# A minibinder at the sheet edge of a glycosyltransferase-like domain

The surface that the binder covers is the edge of a β-sheet, together with the helices and loops that flank it. It belongs to a glycosyltransferase 2-like domain-containing protein from a marine sediment metagenome.

Target sequence: MKHIDIVIPTRNRYEKLMRTLESISNNSRIYTQIIVDGETNTLNKINANLEEINKKGLVFSVIHEPLNKGAVYCRNSIIKGCKDGVLYATDDIIFEPKSIENAFDAFNVRFPDDDGVVGFVITKIPNYHVAGVALVGKKFLDRYPDRELFYPGYFHFSCQEVYWLASKYGKFHQEKTAVVQHYHPSFHKEEMDGTHAEARIHRKKDHALIYDRQSKGLIWGDAQ

Starting sequence of the 64-residue minibinder: MRIKVKFDKKTNTLTVTLIDDSGREYRINTRADQIIFNFEDGYLVITRDPEKNDFKVRFEKRKK

Structure prediction before any mutation:
Amino acid sequence: MKHIDIVIPTRNRYEKLMRTLESISNNSRIYTQIIVDGETNTLNKINANLEEINKKGLVFSVIHEPLNKGAVYCRNSIIKGCKDGVLYATDDIIFEPKSIENAFDAFNVRFPDDDGVVGFVITKIPNYHVAGVALVGKKFLDRYPDRELFYPGYFHFSCQEVYWLASKYGKFHQEKTAVVQHYHPSFHKEEMDGTHAEARIHRKKDHALIYDRQSKGLIWGDAQ
Amino acid sequence: MRIKVKFDKKTNTLTVTLIDDSGREYRINTRADQIIFNFEDGYLVITRDPEKNDFKVRFEKRKK
């Protein structure tokens, strides 16, 4: 792996998004790509601050999806065109210093053939999924139809099937020095916003779908 | 760096291809109505007008 595309879907969370972006080290290896999902408020704030964002080198691309398609669709739309490593992330985390570099170095030691997944440690939240934020190699991506890393039936939740496939073939590694902090409303007593309420409806549907697929032994990207 | 932009009216899809000086291609296929790329010397804005089935490209140089 030589380059990393960091893929971040965002909706109605400009200030949280900026905090996430400012935690990403400015590195010529990193191409941070943002997709604004089905709203204009975050897009308008980005556009109003674009000169400063550009001078700080915070992002490689900003993409506006005019319809609310969910994080799975938005990530897949970027990921399928990525040429090397992909780090899928969220707009409500803080990367600890050197965490991305540590994940990159661990990836290249563990998966020199680019066929693997490196999971981050996520602090400030109990019971995080070990693949909730992860670095994926280009050869691992080639297992998926049309390089769509996430099963298109999901709206928000999809990392479980990435973990299932990687674990099945011995291609998953959690790197203890690759650390992010996560700020979730249920753990920080923050105000309920429209994005969180809407996401709860879709999470319930996604959880039902994951249980159904798991009971059938289905794993997205598994040729068998 | 070279940039190719294609709009497919039939699929309502914008295809952006970035080609670096080594000939490496980076491609985005999207129904997005706006894409911004940040480069060392400025930023590129691509906007789609869905009513006209057309797109506009502008480049803005970075101010020092």

All structures and binding effects here are computed rather than measured, and may be mistaken.

In the starting model, the binder's fourth strand pairs with the target's backbone at F60, V62 and H64, while its third strand lies against target H3, F60 and I63. Each trial makes one or two substitutions in the parent, the best design so far, and is compared with it. Residues belong to the binder unless marked as the target's.

## The paired strand and its neighbors

In trial 1, the predicted consequence of I36L is preserved binding. Isoleucine at this fourth-strand position rests against target L50 and V62. Leucine keeps the contact with target L50 and the backbone hydrogen bond to target V62, but no longer packs against that valine. The exact shape of the side chain seems to matter little, and the parent is retained.

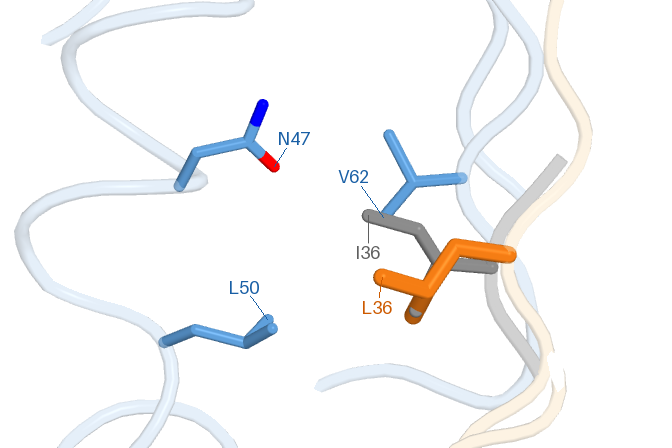
I36L beside target N47, L50 and V62, with the old side chain in gray, the new one in orange and target residues in blue. Dashes in these pictures mark polar contacts in a single prediction; the discussion ignores those that don't recur across predictions.

Following D33Y in trial 2, the binder is expected to hold the target less tightly. D33, on the fourth strand, pairs its backbone with target H64, makes a further hydrogen bond to that histidine and lies against target P66. The variant cannot be placed reliably on the target, so a poor fit of the bulky ring is only an inference. Aspartate stays.

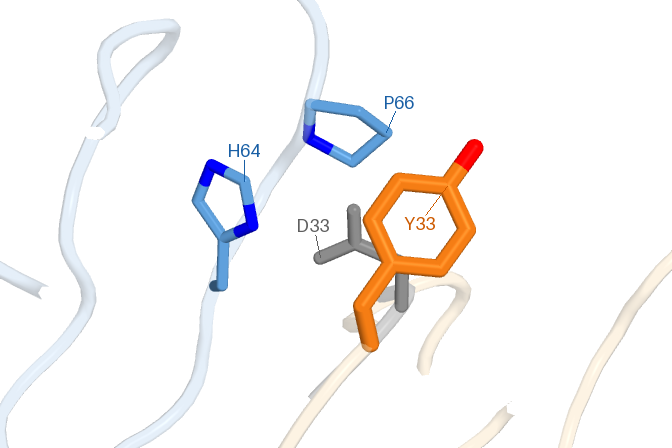
D33Y with target H64 and P66.

Trial 3 combines D33E and Q34T, and the predicted effect on binding is unfavorable. Glutamate lengthens the side chain facing target H64, while threonine shortens the one that hydrogen-bonds to target N47. Either could misplace a polar group, but the modelled complex is too uncertain to show this, and neither is kept.

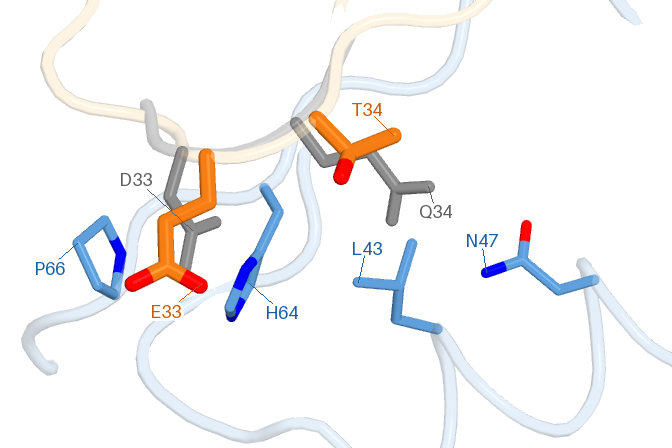
D33E and Q34T with target L43, N47, H64 and P66.

Of the parent and the variant carrying R24S and Q34Y in trial 4, neither is predicted to be the better binder. On the third strand, serine gives up the arginine's contacts with target H3. Y34 preserves the hydrogen bonds to target N47 and H64 and adds packing against target L43 and N47. A loss and a gain may cancel, or both may be small. The parent is unchanged.

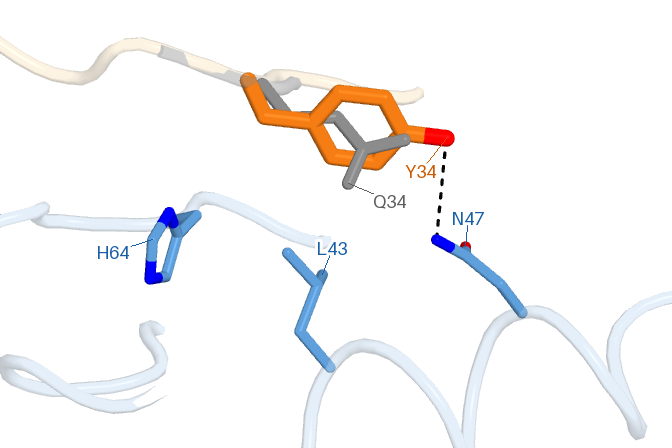
Q34Y with target L43, N47 and H64.

In trial 5, the sequence containing Y26Q and D33G is predicted to bind more loosely. It removes both a third-strand ring that lies against target F60 and the carboxylate beside target H64, and glycine may also make the paired strand more flexible. With no dependable model of the complex, this trial cannot separate those effects. The pair is set aside.

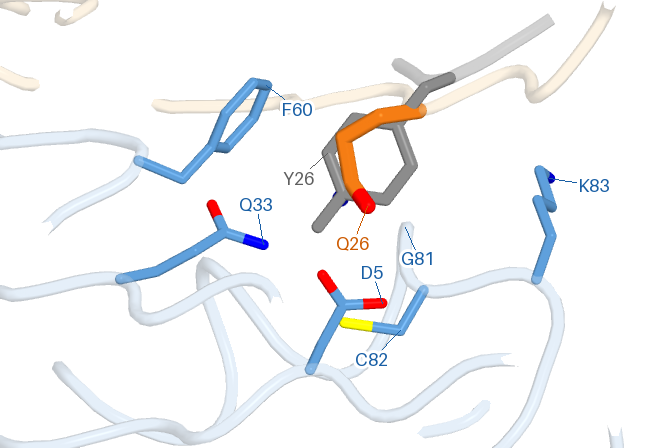
Y26Q with target D5, Q33, F60, G81, C82 and K83.

## The third strand and the loop before it

In trial 6, the computed consequence of R27E is greatly strengthened binding. The arginine only grazes target G81 and K83, whereas E27 forms a backbone-to-backbone hydrogen bond with target G81. Its neighbor Y26 leaves target F60 to touch target G81 and hydrogen-bond to the backbone of target I78. Reversing a positive charge near the target's lysine plausibly lets the strand settle closer, although no salt bridge appears at position 27. This variant becomes the parent.

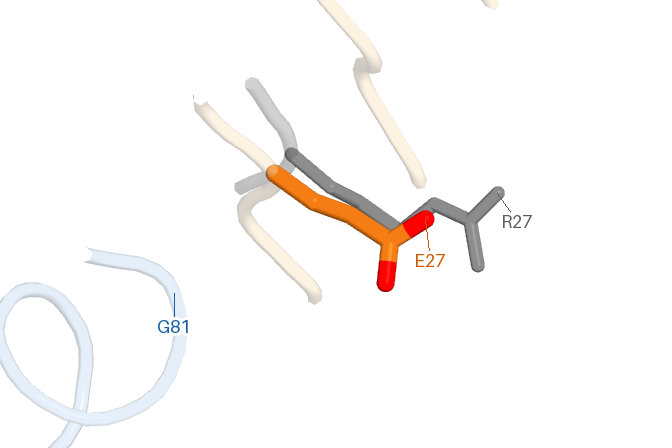
R27E with target G81.

Following S22D in trial 7, the binder is expected to bind far less tightly. The loop serine makes only glancing contact with target H3, and aspartate finds no steady partner. Farther along, Y26 loses its hydrogen bond to target I78. The loop may influence how the third strand sits, but the local contacts do not explain so large a loss. Serine is retained.

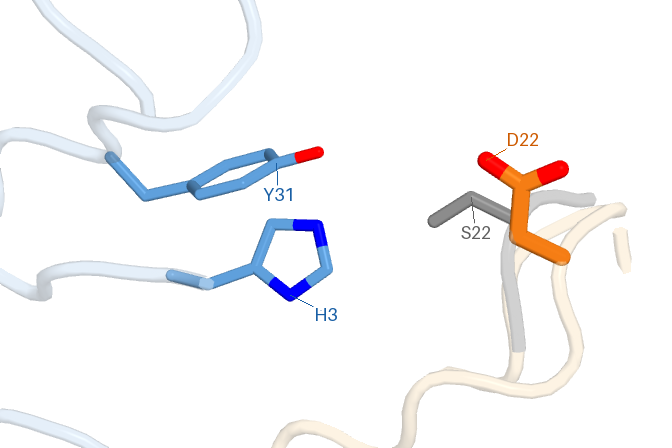
S22D with target H3 and Y31.

Trial 8 pairs R24Y with Y26Q, and the predicted effect is strongly favorable. In the parent, R24 lies against target H3 and Y31 and forms a salt bridge with target D5. Tyrosine packs against all of these and target F60, and hydrogen-bonds to target D5 and Q33. A ring tipped with a hydroxyl seems well matched to this partly aromatic, partly polar patch.

Q26 keeps the hydrogen bond to the backbone of target I78 and the contact with target C82, while giving up others, including those with target Q33. The slimmer side chain may make room for Y24, though neither substitution can be credited alone. S22 also gains hydrogen bonds to target H3, and M1 meets target F60. Both substitutions join E27 in the new parent.

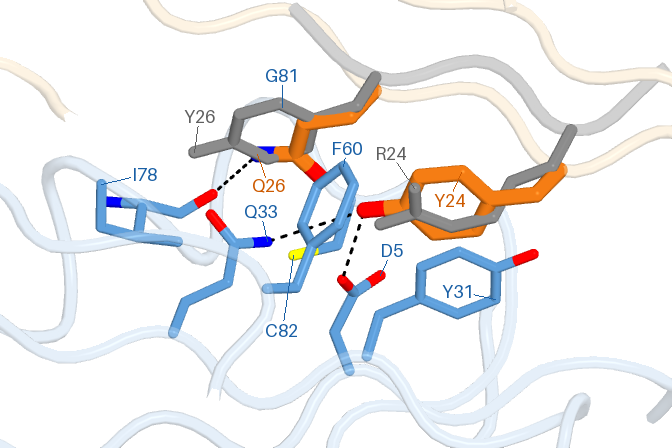
R24Y and Y26Q with target D5, Y31, Q33, F60, I78, G81 and C82.

## Side chains along both contact strands

Between the parent and the I35V variant of trial 9, the prediction favors neither. Both side chains reach from the fourth strand to target I63. Valine is shorter but still hydrophobic and β-branched, which appears sufficient. The parent keeps isoleucine.

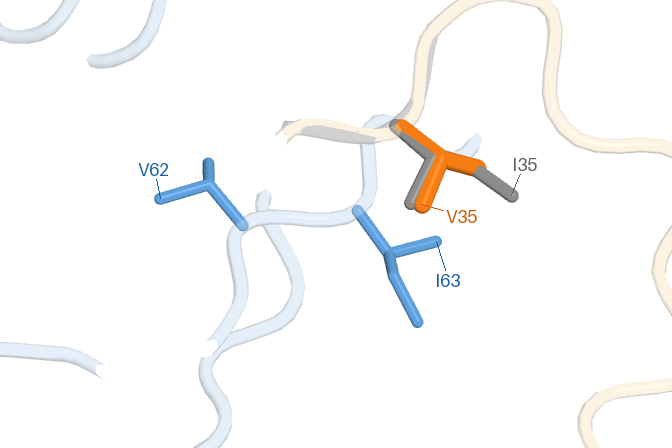
I35V with target V62 and I63.

In trial 10, the sequence containing F39L binds with about the same predicted tightness. F39, on the fourth strand, rests against target F60 and hydrogen-bonds through its backbone to target N54. Leucine only brushes them, while Q26 gains a hydrogen bond to target Q33. The phenylalanine's contacts seem dispensable or offset, and the substitution is not carried forward.

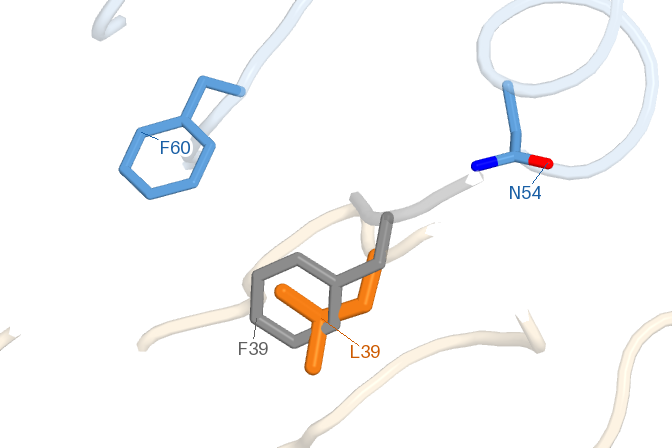
F39L with target N54 and F60.

In trial 11, the predicted consequence of Q26P is greatly weakened binding. The hydrogen bond to target I78 and the packing against target C82 disappear, leaving marginal contact with target D5, G81 and K83. M1 and S22 lose contacts too. Proline cannot donate a hydrogen bond and fits poorly in a regular strand, so it probably disturbs the whole segment. Glutamine stays.

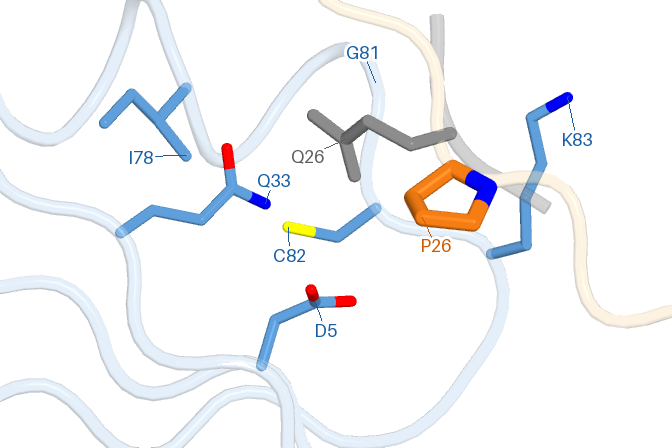
Q26P with target D5, Q33, I78, G81, C82 and K83.

Following I36T in trial 12, the binder is expected to bind about as tightly as the parent, which is retained. Like leucine earlier, threonine touches target L50 and preserves the backbone pairing with target V62 without packing against it. Tolerance of a smaller, more polar residue suggests that the backbone matters more here than the side chain.

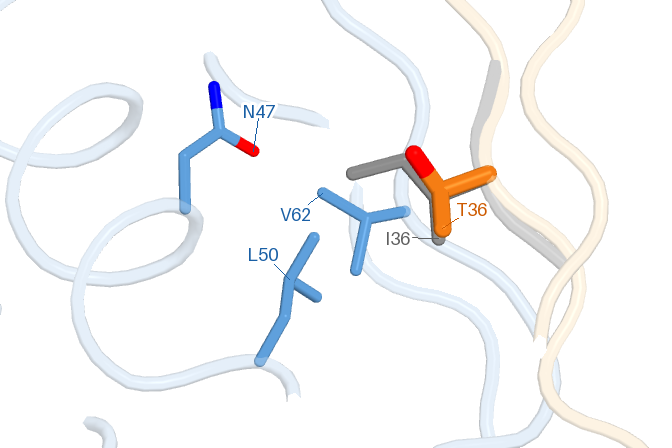
I36T with target N47, L50 and V62.

Trial 13 makes D33E alone, and its computed effect on binding is unfavorable. Glutamate keeps the backbone pairing with target H64 and the contact with target P66, but loses the additional hydrogen bond and the packing against the histidine. The extra methylene probably carries the carboxylate past its partner. A need for aspartate's particular geometry would also fit the earlier variants at this position, and D33 remains.

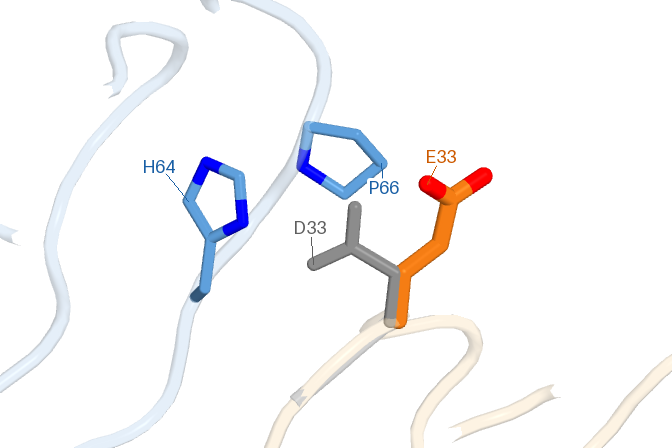
D33E with target H64 and P66.

## The rim of the interface and the adjoining strands

Of the parent and the variant with S22D and F39L in trial 14, neither is predicted to bind better, and the parent stands. S22 now hydrogen-bonds to target H3 and Y31, and aspartate keeps both partners, though it loses the backbone bond to the histidine. L39 again only skims target F60. The contrast with trial 7 may reflect a loop better seated beside Y24 and Q26, although a contribution from F39L cannot be excluded.

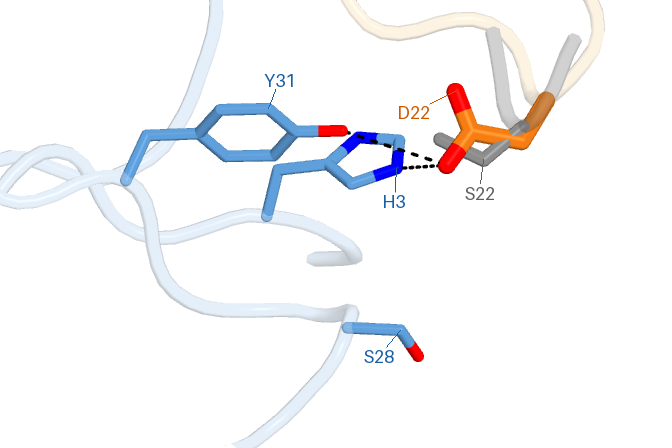
S22D with target H3, S28 and Y31.

In trial 15, the sequence containing K63R is modelled as binding with essentially unchanged tightness. The lysine, in the C-terminal tail, scarcely reaches target E51, whereas arginine lies against it and forms a salt bridge. Such a pair may gain little once the costs of shedding water and ordering the tail are paid. Lysine is kept.

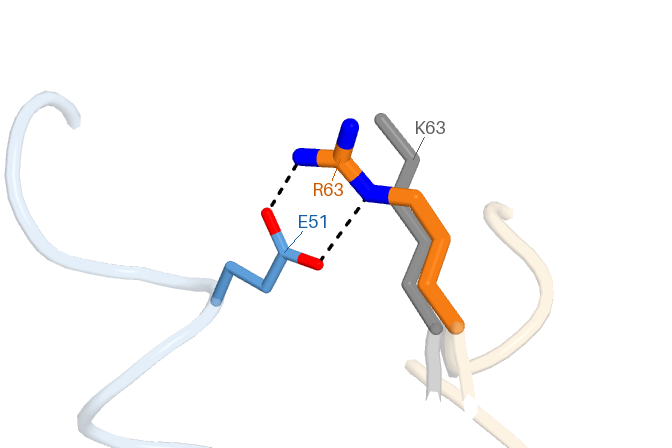
K63R with target E51.

In trial 16, the predicted consequence of E27D is preserved binding. Aspartate maintains the backbone hydrogen bond to target G81 and adds packing and a salt bridge with target K83. Since the two acids perform alike, the earlier gain probably owes more to replacing arginine and seating the backbone than to a specific ion pair. E27 remains.

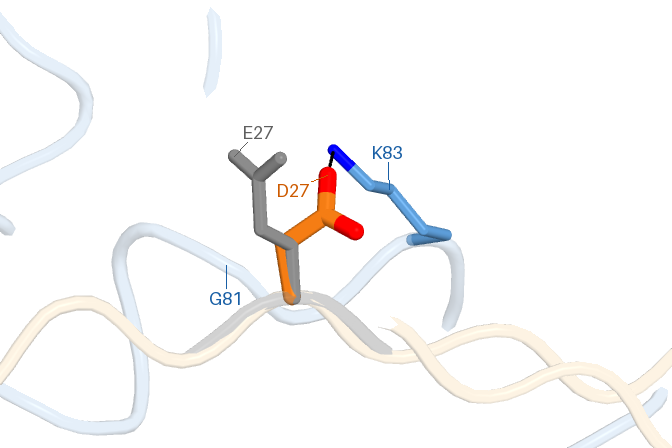
E27D with target G81 and K83.

Following D20L and I36T in trial 17, the binder is expected to hold the target about as tightly as the parent does. On the second strand, leucine trades a hydrogen bond to target Y31 for packing against target Y31 and F60, a patch that seems to accept either chemistry. T36 keeps its backbone bond to target V62 but loses the packing against target L50 and V62. Neither substitution is adopted.

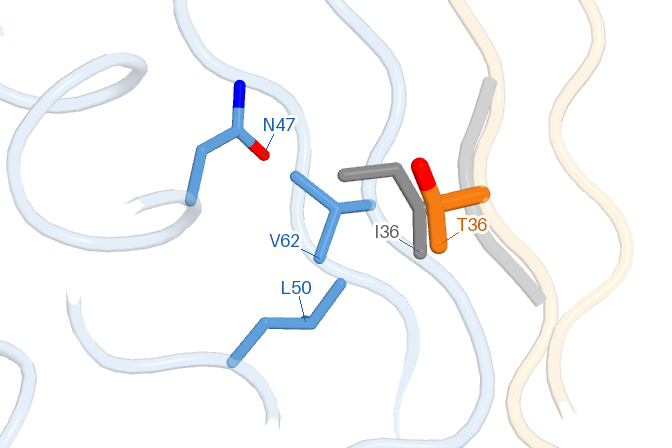
I36T with target N47, L50 and V62.

## The interface as a whole

The best design is the one from trial 8. It carries R24Y, Y26Q and R27E, its interface is modelled with confidence, and it is predicted to bind far better than the starting design.

Final sequence: MRIKVKFDKKTNTLTVTLIDDSGYEQEINTRADQIIFNFEDGYLVITRDPEKNDFKVRFEKRKK

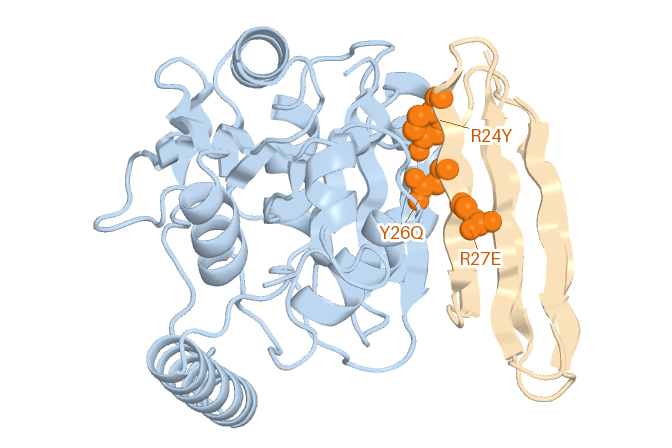
The final complex, with the target in pale blue, the binder in pale orange and the side chains changed by R24Y, Y26Q and R27E as orange spheres.

The predictions favor a binder that engages the target's backbone in two regions. Positions 33, 34, 36 and 38 pair with the sheet edge from target F60 to H64, while positions 26 and 27 bond to target I78 and G81. The preferred side chains are aspartate at 33, beside target H64, and either acid at 27, near target K83. Tyrosine at 24 and glutamine at 26 are favored together, with the ring covering the patch around target D5, Y31 and F60.

The predictions tolerate valine at 35, leucine or threonine at 36 and leucine at 39, and give no clear reward for added salt bridges at 27 or 63. They argue against replacing D33, placing arginine at 27 or putting proline at 26. Serine is the safer choice at 22, where aspartate is tolerated only in a design that keeps the loop bonded to target H3 and Y31.